A phenylalanine sits on a short helix of this thioredoxin domain-containing protein from Shewanella, followed by two leucines and a loop. It marks one end of the site covered by a three-helix minibinder of 79 residues.

Target sequence: MIRRGLMLGLWLFAGSLTAAPLLTAQSLDARAAIMAGQRWVSICWSLDCPACIRELGELKSLLPQIDRERLLLINTDADADREQEQEQLLAQLGLTALPQLSFADGQEQQGRFLLDPSWYGELPRTFFIDESGNWKGKSGLVEQQWLRQWLTQDEASKQTAQQ

Starting binder: SEEALEELGEAMRDYVFEELQKLSEEKREKFQALHRRAVNKAALKVVKNVKDPEARLKLITYVAMFIALEVLMKILEED

Backbone model:
């Protein structure tokens, strides 16, 4: 009983390493805290968004050039029945090692609200987060050069890349 | 107790979520911006003063929850 409660409270993210843990206010705040003081990006995607899938397919060539912990993938399907299909797609694209969160089943509105209350849920959607925790959302495709520049131009990123 | 803190956290998150849905879009955006900046500052202070990674993350999680309530209360007082 104590192990089950601890597992739910502490290991939500660890117990779902191959399956994305759920997006909650707590899990989003935890991710933001890990990234505090650094530039990072969250990329929203859905199985029903061909442009998202094309954008994800292009990320693999970028990964050697950046700190992969700074890319958060957020699945917006909000459908627990599609979890295996989501995992298989990310595996085909070489992206399973990236940080991931997923909208809870049936809770698309809550997930959108946690990310950006003014966002209508259109995809592709990318959030750029600066060193102070300011979020800026962009709908539509994002060029790989822009992602790389955002993630590698701060002082902490430059120092990490030199080592 | 850990169970009491978990239940309090859940209740506070539910309360904040409900109240945010009642706010104008402008005030929800203000809440989110203020909360995110404050959590960022708090996380940097925790990293400076707490060395254990597990303790850092746990403390930040609780602090972020109380920051959300504090920011919400300030915005509600403006109404």
């Amino acid at each position: 009983m104590i192990r089950r409660g601890l597992m739910l409270g502490l290991w939500l993210f660890a117990g779902s390493l191959t399956a994305a843990p759920l997006l909650t206010a707590q899990s989003l705040d935890a991710r933001a805290a890990i990234m505090a003081g650094q530039r990072w990006v969250s990329i929203c995607w859905s199985l029903d968004c061909p442009a998202c899938i094309r954008e994800l397919g292009e990320l693999k060539s970028l990964l050697p050039q950046i700190d992969r912990e700074r890319l958060l993938l957020i699945n917006t399907d909000a459908d627990a029945d599609r979890e295996q299909e989501q995992e298989q797609l990310l595996a085909q694209l070489g992206l399973t090692a990236l940080p991931q969160l997923s909208f809870a089943d049936g809770q698309e509105q809550q997930g959108r609200f946690l990310l950006d209350p003014s966002w209508y849920g259109e995809l592709p959607r990318t959030f750029f987060i600066d060193e102070s925790g300011n979020w800026k959302g962009k709908s539509g495709l994002v060029e790989q050069q822009w992602l790389r520049q955002w993630l590698t131009q701060d002082e902490a990123s430059k120092q990490t890349a030199q080592q | 107790s850990e169970e009491a803190l978990e239940e309090l956290g859940e209740a506070m998150r539910d309360y904040v979520f409900e109240e945010l849905q009642k706010l104008s879009e402008e005030k929800r955006e203000k809440f989110q911006a203020l909360h995110r900046r404050a959590v960022n500052k708090a996380a940097l202070k925790v990293v400076k003063n707490v060395k254990d990674p597990e303790a850092r993350l746990k403390l930040i999680t609780y602090v972020a929850m109380f920051i959300a309530l504090e920011v919400l209360m300030k915005i509600l007082e403006e109404d």

All structures and binding outcomes here come from computation, and none has been measured.

That phenylalanine is the target's F113. From there the site runs past the target's W135 strand to a helix bearing Q26, D29 and A33. Each mutant is compared with the reference, the best design up to that point. Mutations are always in the binder.

What does E25L/R28A/H35F/N40F do to helix 2? E25 touches the target's S118, R28 lies against its F113 and P117, and H35 grazes its D29. N40 rests on target A36, S132 and G133 and hydrogen-bonds to the E131 backbone.

Prediction: Affinity falls sharply, and no reliable complex emerges. Phenylalanine may be too bulky at position 40, or alanine too short at 28.

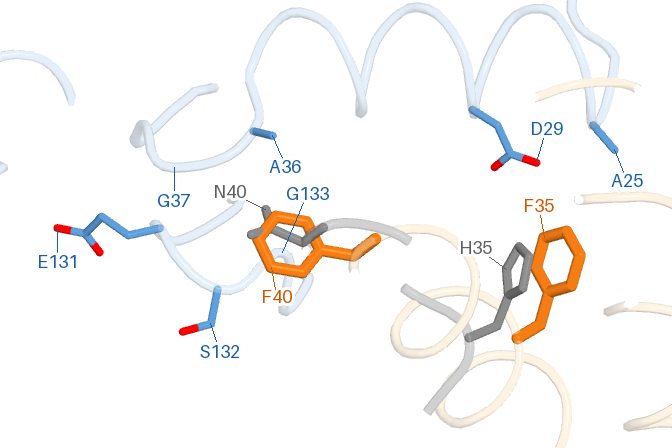
N40F and H35F near target D29, A36 and S132, with old side chains gray, new ones orange and target residues blue. Throughout, dashed lines are the polar contacts of just the one model drawn; the description keeps to bonds found in a majority of the models.

How does F17Y/E25L/T61A fare? F17, on helix 1, contacts target Q110 and F113. E25 meets target S118, and T61, on helix 3, meets target Q26.

Prediction: The mutant comes out ahead and becomes the reference. Y17 keeps target F113, L25 reaches P117 as well as S118, and A61 has no lasting contact. Leucine plausibly suits the nonpolar proline ring better than glutamate does, though any of the three could contribute. E25L alone is therefore unlikely to explain the previous loss.

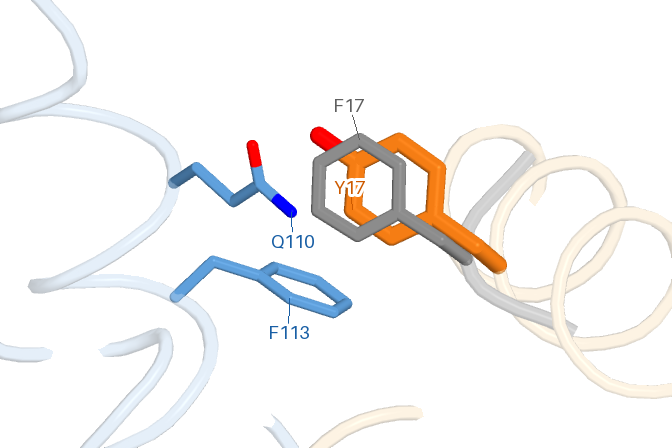
F17Y beside target Q110 and F113.

What if helix 2 is trimmed with H35A/R37A/A43G? H35 skims target D29, R37 lies along target N134 and hydrogen-bonds to it, and A43 sits on target A33.

Prediction: The set is strongly deleterious, leaving the binding mode uncertain. Alanine cannot make R37's hydrogen bond, and glycine may loosen the helix.

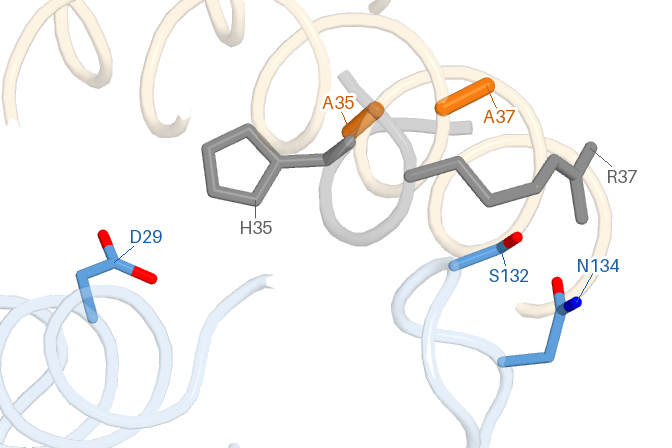
R37A and H35A on the reference pose, with target D29, S132 and N134.

Where does R13Y/R28Q/N40V lead? R13 touches target Q26, R28 lies on target F113 and P117, and N40 covers target A36, S132 and G133.

Prediction: Affinity rises, and all three mutations are kept. Y13 lies against target A25 and Q26 and hydrogen-bonds to D29. Q28 retains the contacts of the arginine, while V40 fits against target A36 and S132. The binder's Y17 also gains target A25 and L114, and its Q21 touches F113. Tyrosine's combination of a packing ring and a hydroxyl may help at 13, but its share cannot be separated.

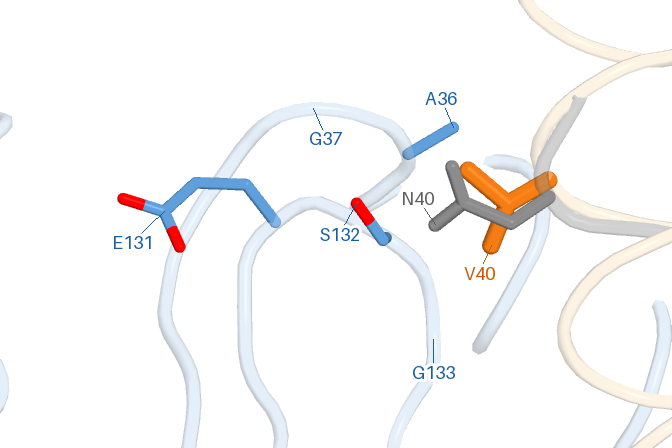
N40V among target A36, G37, S132 and G133.

What about L20F/R36E/V39S? L20 rests on target F113, and V39 brushes target D29 and A33. R36 hydrogen-bonds to the target's backbone at L114 and L115 and lies against W135.

Prediction: This is very damaging, with no dependable docking. Backbone carbonyls at a helix end need hydrogen-bond donors, so exchanging arginine for glutamate is a likely cause.

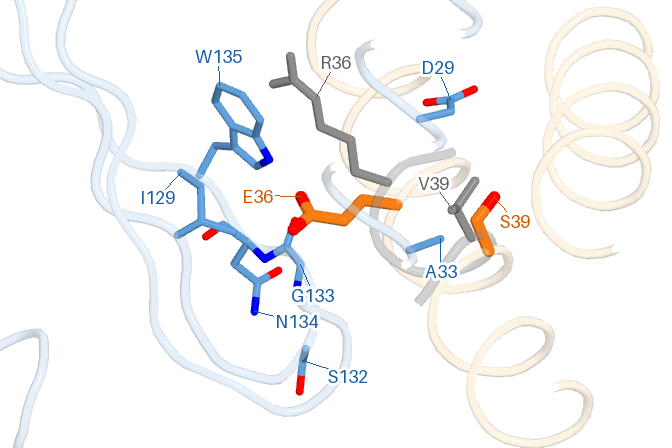
R36E and V39S on the reference pose, near target D29, A33 and W135.

Does G9R/L57G/Y62S/D79Q make a difference? L57, on helix 3, touches target I34. G9, Y62 and the terminal D79 have no consistent partner.

Prediction: The combination is beneficial and becomes the reference. R9 now reaches target Q26, while the other three new residues make no stable contact. Arginine may help through its reach, and it favors a helix more than glycine does. The contacts do not explain what the other mutations contribute.

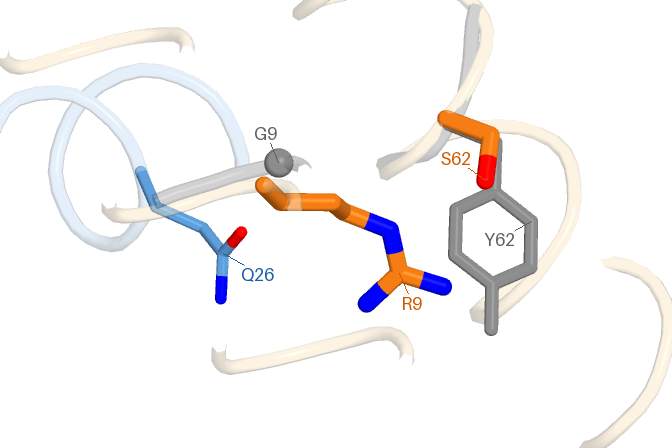
G9R and Y62S, with target Q26.

What happens with R9K/Y17F/E29P/H35Q? R9 touches target Q26, and Y17 spans target A25, F113 and L114. E29 sits near the like-charged target D116, while H35 by now hydrogen-bonds to target D29.

Prediction: The mutant falls far behind and has no well-defined placement. Proline probably disrupts helix 2, outweighing any relief from charge repulsion.

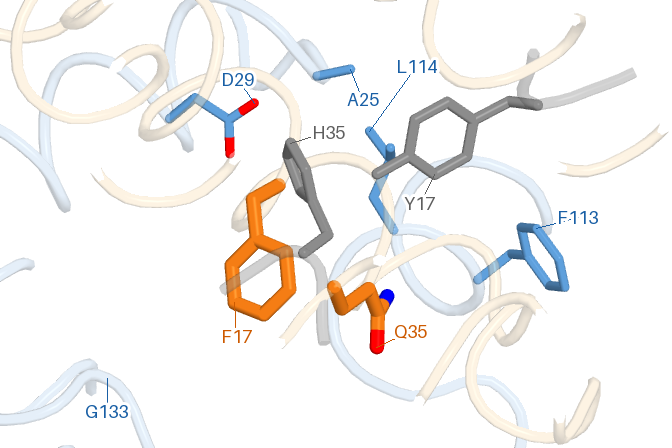
Y17F and H35Q on the reference pose, with target A25, D29, F113 and L114.

Is Q21I/R36Y/R37L a useful exchange? Q21 contacts target F113. R36 bonds to the target's L114 and L115 backbone, and R37 to its N134.

Prediction: Affinity drops steeply, without a convincing complex. Leucine offers no side-chain hydrogen bond, and a rigid tyrosine is unlikely to reproduce arginine's paired bonds.

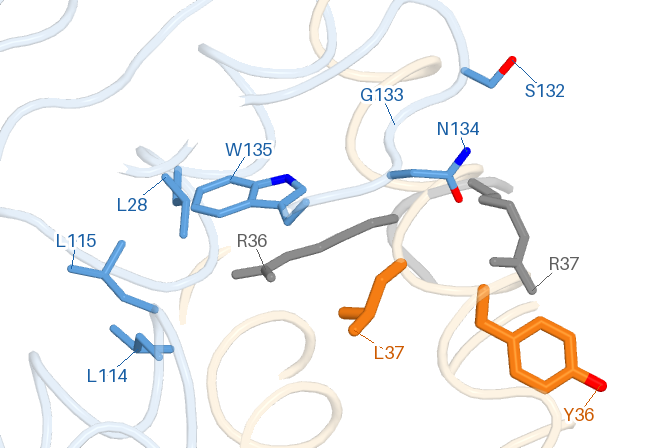
R36Y and R37L on the reference pose, facing target L114, L115, N134 and W135.

How does the interface respond to E6R/Y13L/Q28V/Q32L? E6 grazes target Q26, Y13 bonds to target D29, and Q28 lies on target F113 and P117. Q32 touches target P117 and hydrogen-bonds to the L114 and L115 backbone.

Prediction: The changes are highly deleterious, and the binder's position is unresolved. Leucines at 13 and 32 cannot supply the old hydrogen bonds, which may account for the loss.

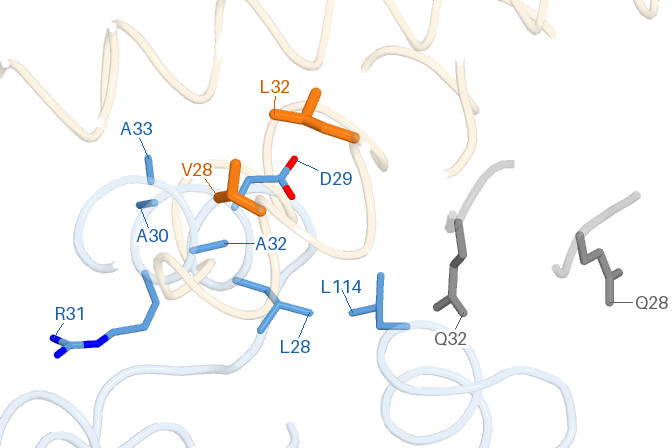
Q32L and Q28V on the reference pose, with target L28, D29, A33 and L114.

What does R37Q/V40R/L44A bring? R37 bonds to target N134, V40 meets target A36 and S132, and L44 covers target A36 and G37.

Prediction: It comes out well behind, with no credible arrangement of the pair. Arginine may crowd position 40, as phenylalanine may have done, while the shorter residues at 37 and 44 could fall short of their partners.

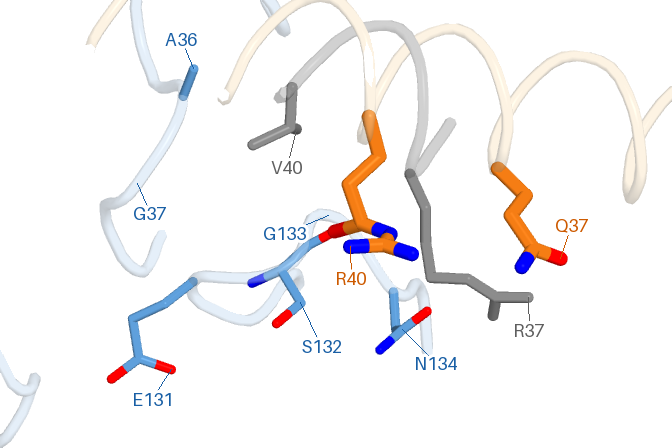
V40R and R37Q beside target A36, S132 and N134.

And L44F/I60A/A64R? L44 lies over target A36 and G37. On helix 3, I60 only brushes target A33, and A64 sits against target D29.

Prediction: Affinity falls a long way, and the docking is uncertain. An arginine at 64 could in principle pair with the aspartate, but there may be no room where an alanine already makes contact.

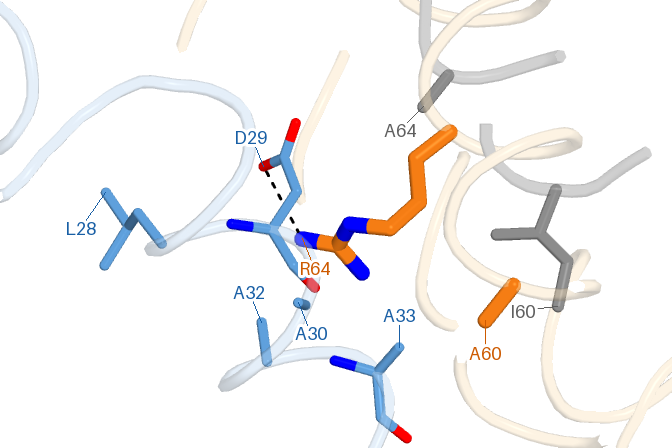
A64R and I60A facing target D29, A30 and A33.

What follows from L20H/R36K/A43W? L20 contacts target F113, R36 bonds to the target's L114 and L115 backbone, and A43 meets target A33.

Prediction: The mutant is severely damaging and yields no trustworthy pose. Lysine keeps the charge but lacks arginine's broad, flat array of donors. Tryptophan in an alanine-sized space could equally be responsible.

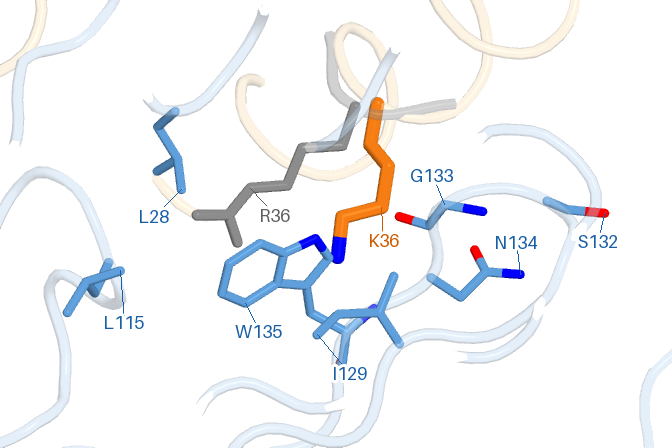
R36K on the reference pose, near target L115, N134 and W135.

How does E6K/Q28A/Q32L/K45E compare? E6 skims target Q26, and K45 has no regular partner. Q28 touches target F113 and P117, and Q32 bonds to the target's L114 and L115 backbone.

Prediction: It lands far behind, with no settled binding mode. Q32L again removes a polar group from the target's helix end, and Q28A probably gives up packing next door.

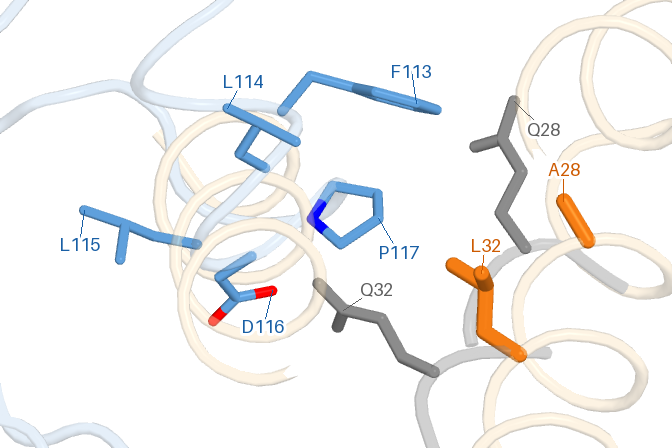
Q32L and Q28A on the reference pose, with target F113, L114, L115 and P117.

What is the effect of Y17F/Q21L/R36D/I60V? Y17 and Q21 both touch target F113, R36 lies between the target's W135 and its L114 and L115 backbone, and I60 grazes target A33.

Prediction: The effect is strongly deleterious, and no clear complex forms in the model. The starting binder docked with F17, so suspicion falls more on the short, negative aspartate facing backbone carbonyls.

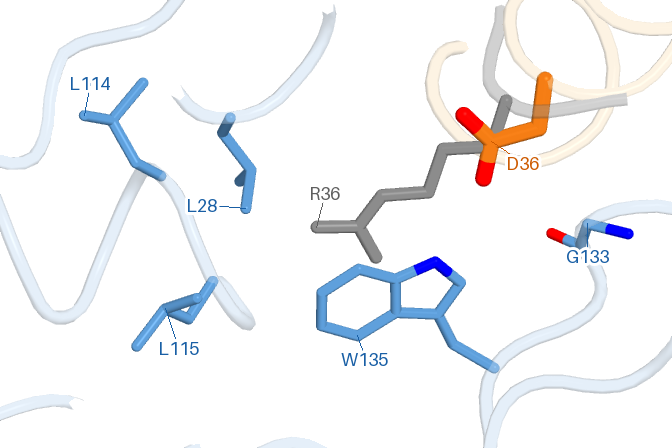
R36D on the reference pose, with target L114, L115 and W135.

Where does E29Q/H35N/R37E/L44F stand? E29 is close to target D116. H35 and R37 hydrogen-bond to target D29 and N134, respectively, and L44 rests on target A36 and G37.

Prediction: Affinity is much lower, with no reliable placement. Neutralizing E29 might ease repulsion, but any benefit is hidden, perhaps by lost hydrogen bonds at 35 and 37.

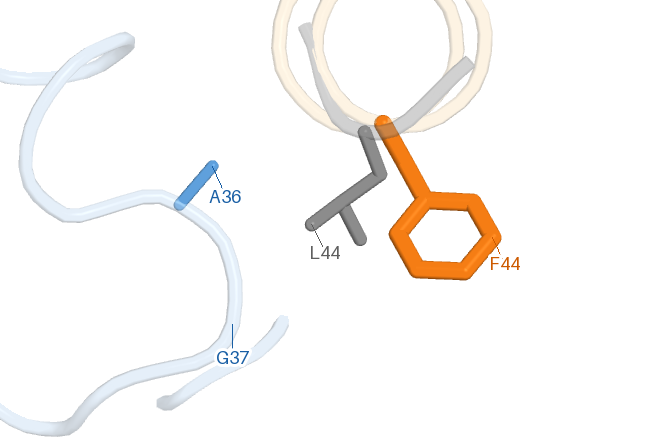
L44F on the reference pose, over target A36 and G37.

What comes of R36M/R37M/V39I/L44F? The arginines bond to the target's L114 and L115 backbone and its N134. V39 lightly touches target D29 and A33, and L44 covers target A36 and G37.

Prediction: The set is heavily damaging and leaves the complex ill-defined. Methionine is long and flexible but donates no side-chain hydrogen bond, suggesting that packing cannot substitute here, though L44F may also contribute.

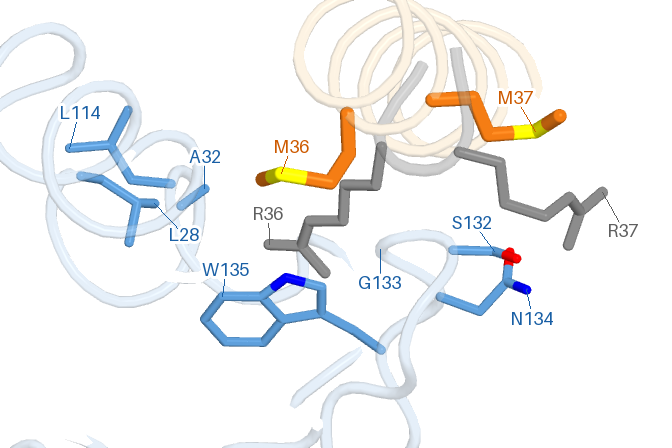
R36M and R37M near target L114, N134 and W135.

How does L20A/Q32L/E77K perform? L20 sits on target F113, Q32 bonds to the target's L114 and L115 backbone, and E77 makes no persistent contact.

Prediction: It trails the reference by a wide margin, without a firm pose. Less cover for the target's F113 and the missing glutamine bonds are both plausible causes.

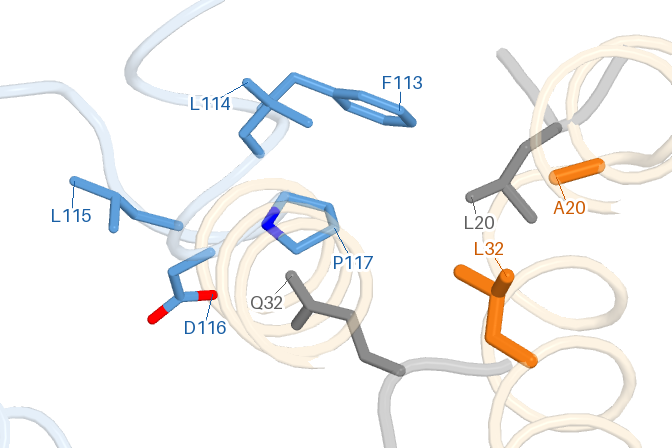
Q32L and L20A on the reference pose, beside target F113, L114 and L115.

What does E6Q/Y13K/L44Y/A64Y change? E6 brushes target Q26, and Y13 lies along target A25, Q26 and D29, bonding to the aspartate. L44 meets target A36 and G37, and A64 meets target D29.

Prediction: Affinity falls greatly, and the binder finds no assured position. Lysine could pair with target D29 but lacks a ring for packing, and the new tyrosines may be too large.

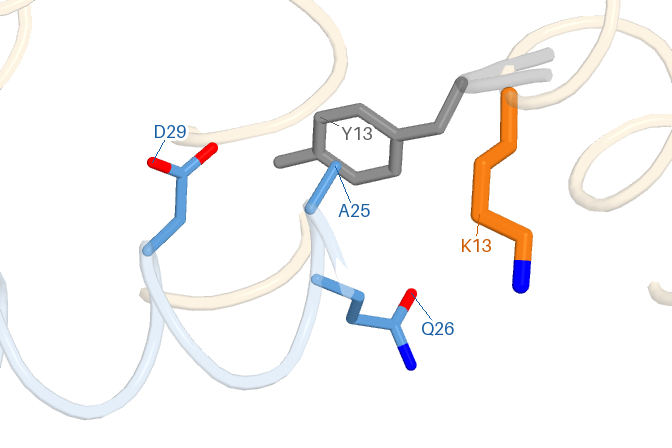
Y13K on the reference pose, with target A25, Q26 and D29.

The best design overall carries F17Y/E25L/T61A, R13Y/R28Q/N40V and G9R/L57G/Y62S/D79Q. It is predicted to bind far better than the starting design, with a confidently modelled interface.

Final binder: SEEALEELREAMYDYVYEELQKLSLEKQEKFQALHRRAVVKAALKVVKNVKDPEARGKLIASVAMFIALEVLMKILEEQ

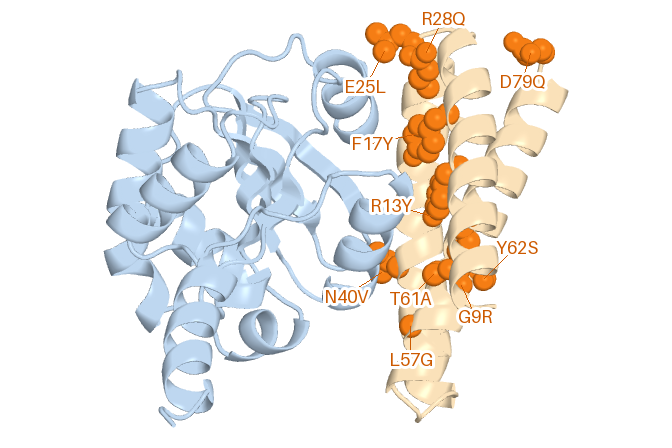
The final complex, with the target pale blue, the binder pale orange and side chains that differ from the start as orange spheres.

So what does this target want? Every mutant changed several residues, so these preferences are inferences. At the center, the predictions favor hydrogen-bond donors on the binder: Q32 and R36 for the target's L114 and L115 backbone, and R37 for its N134. Every mutant that replaced one of them came out far behind.

Around target F113 and P117, the predictions favor packing from the binder's Y17, L20, Q21, L25 and Q28. At target Q26 and D29, they favor side chains that combine reach or a ring with polar groups, namely R9, Y13 and H35. Facing the target's A33, A36 and G37, they favor modest nonpolar residues, V40, A43 and L44, with a small A64 beside target D29.

The predictions argue against acidic or purely nonpolar replacements for the central donors, bulky side chains at binder positions 40, 43, 44 and 64, and proline or glycine within helix 2.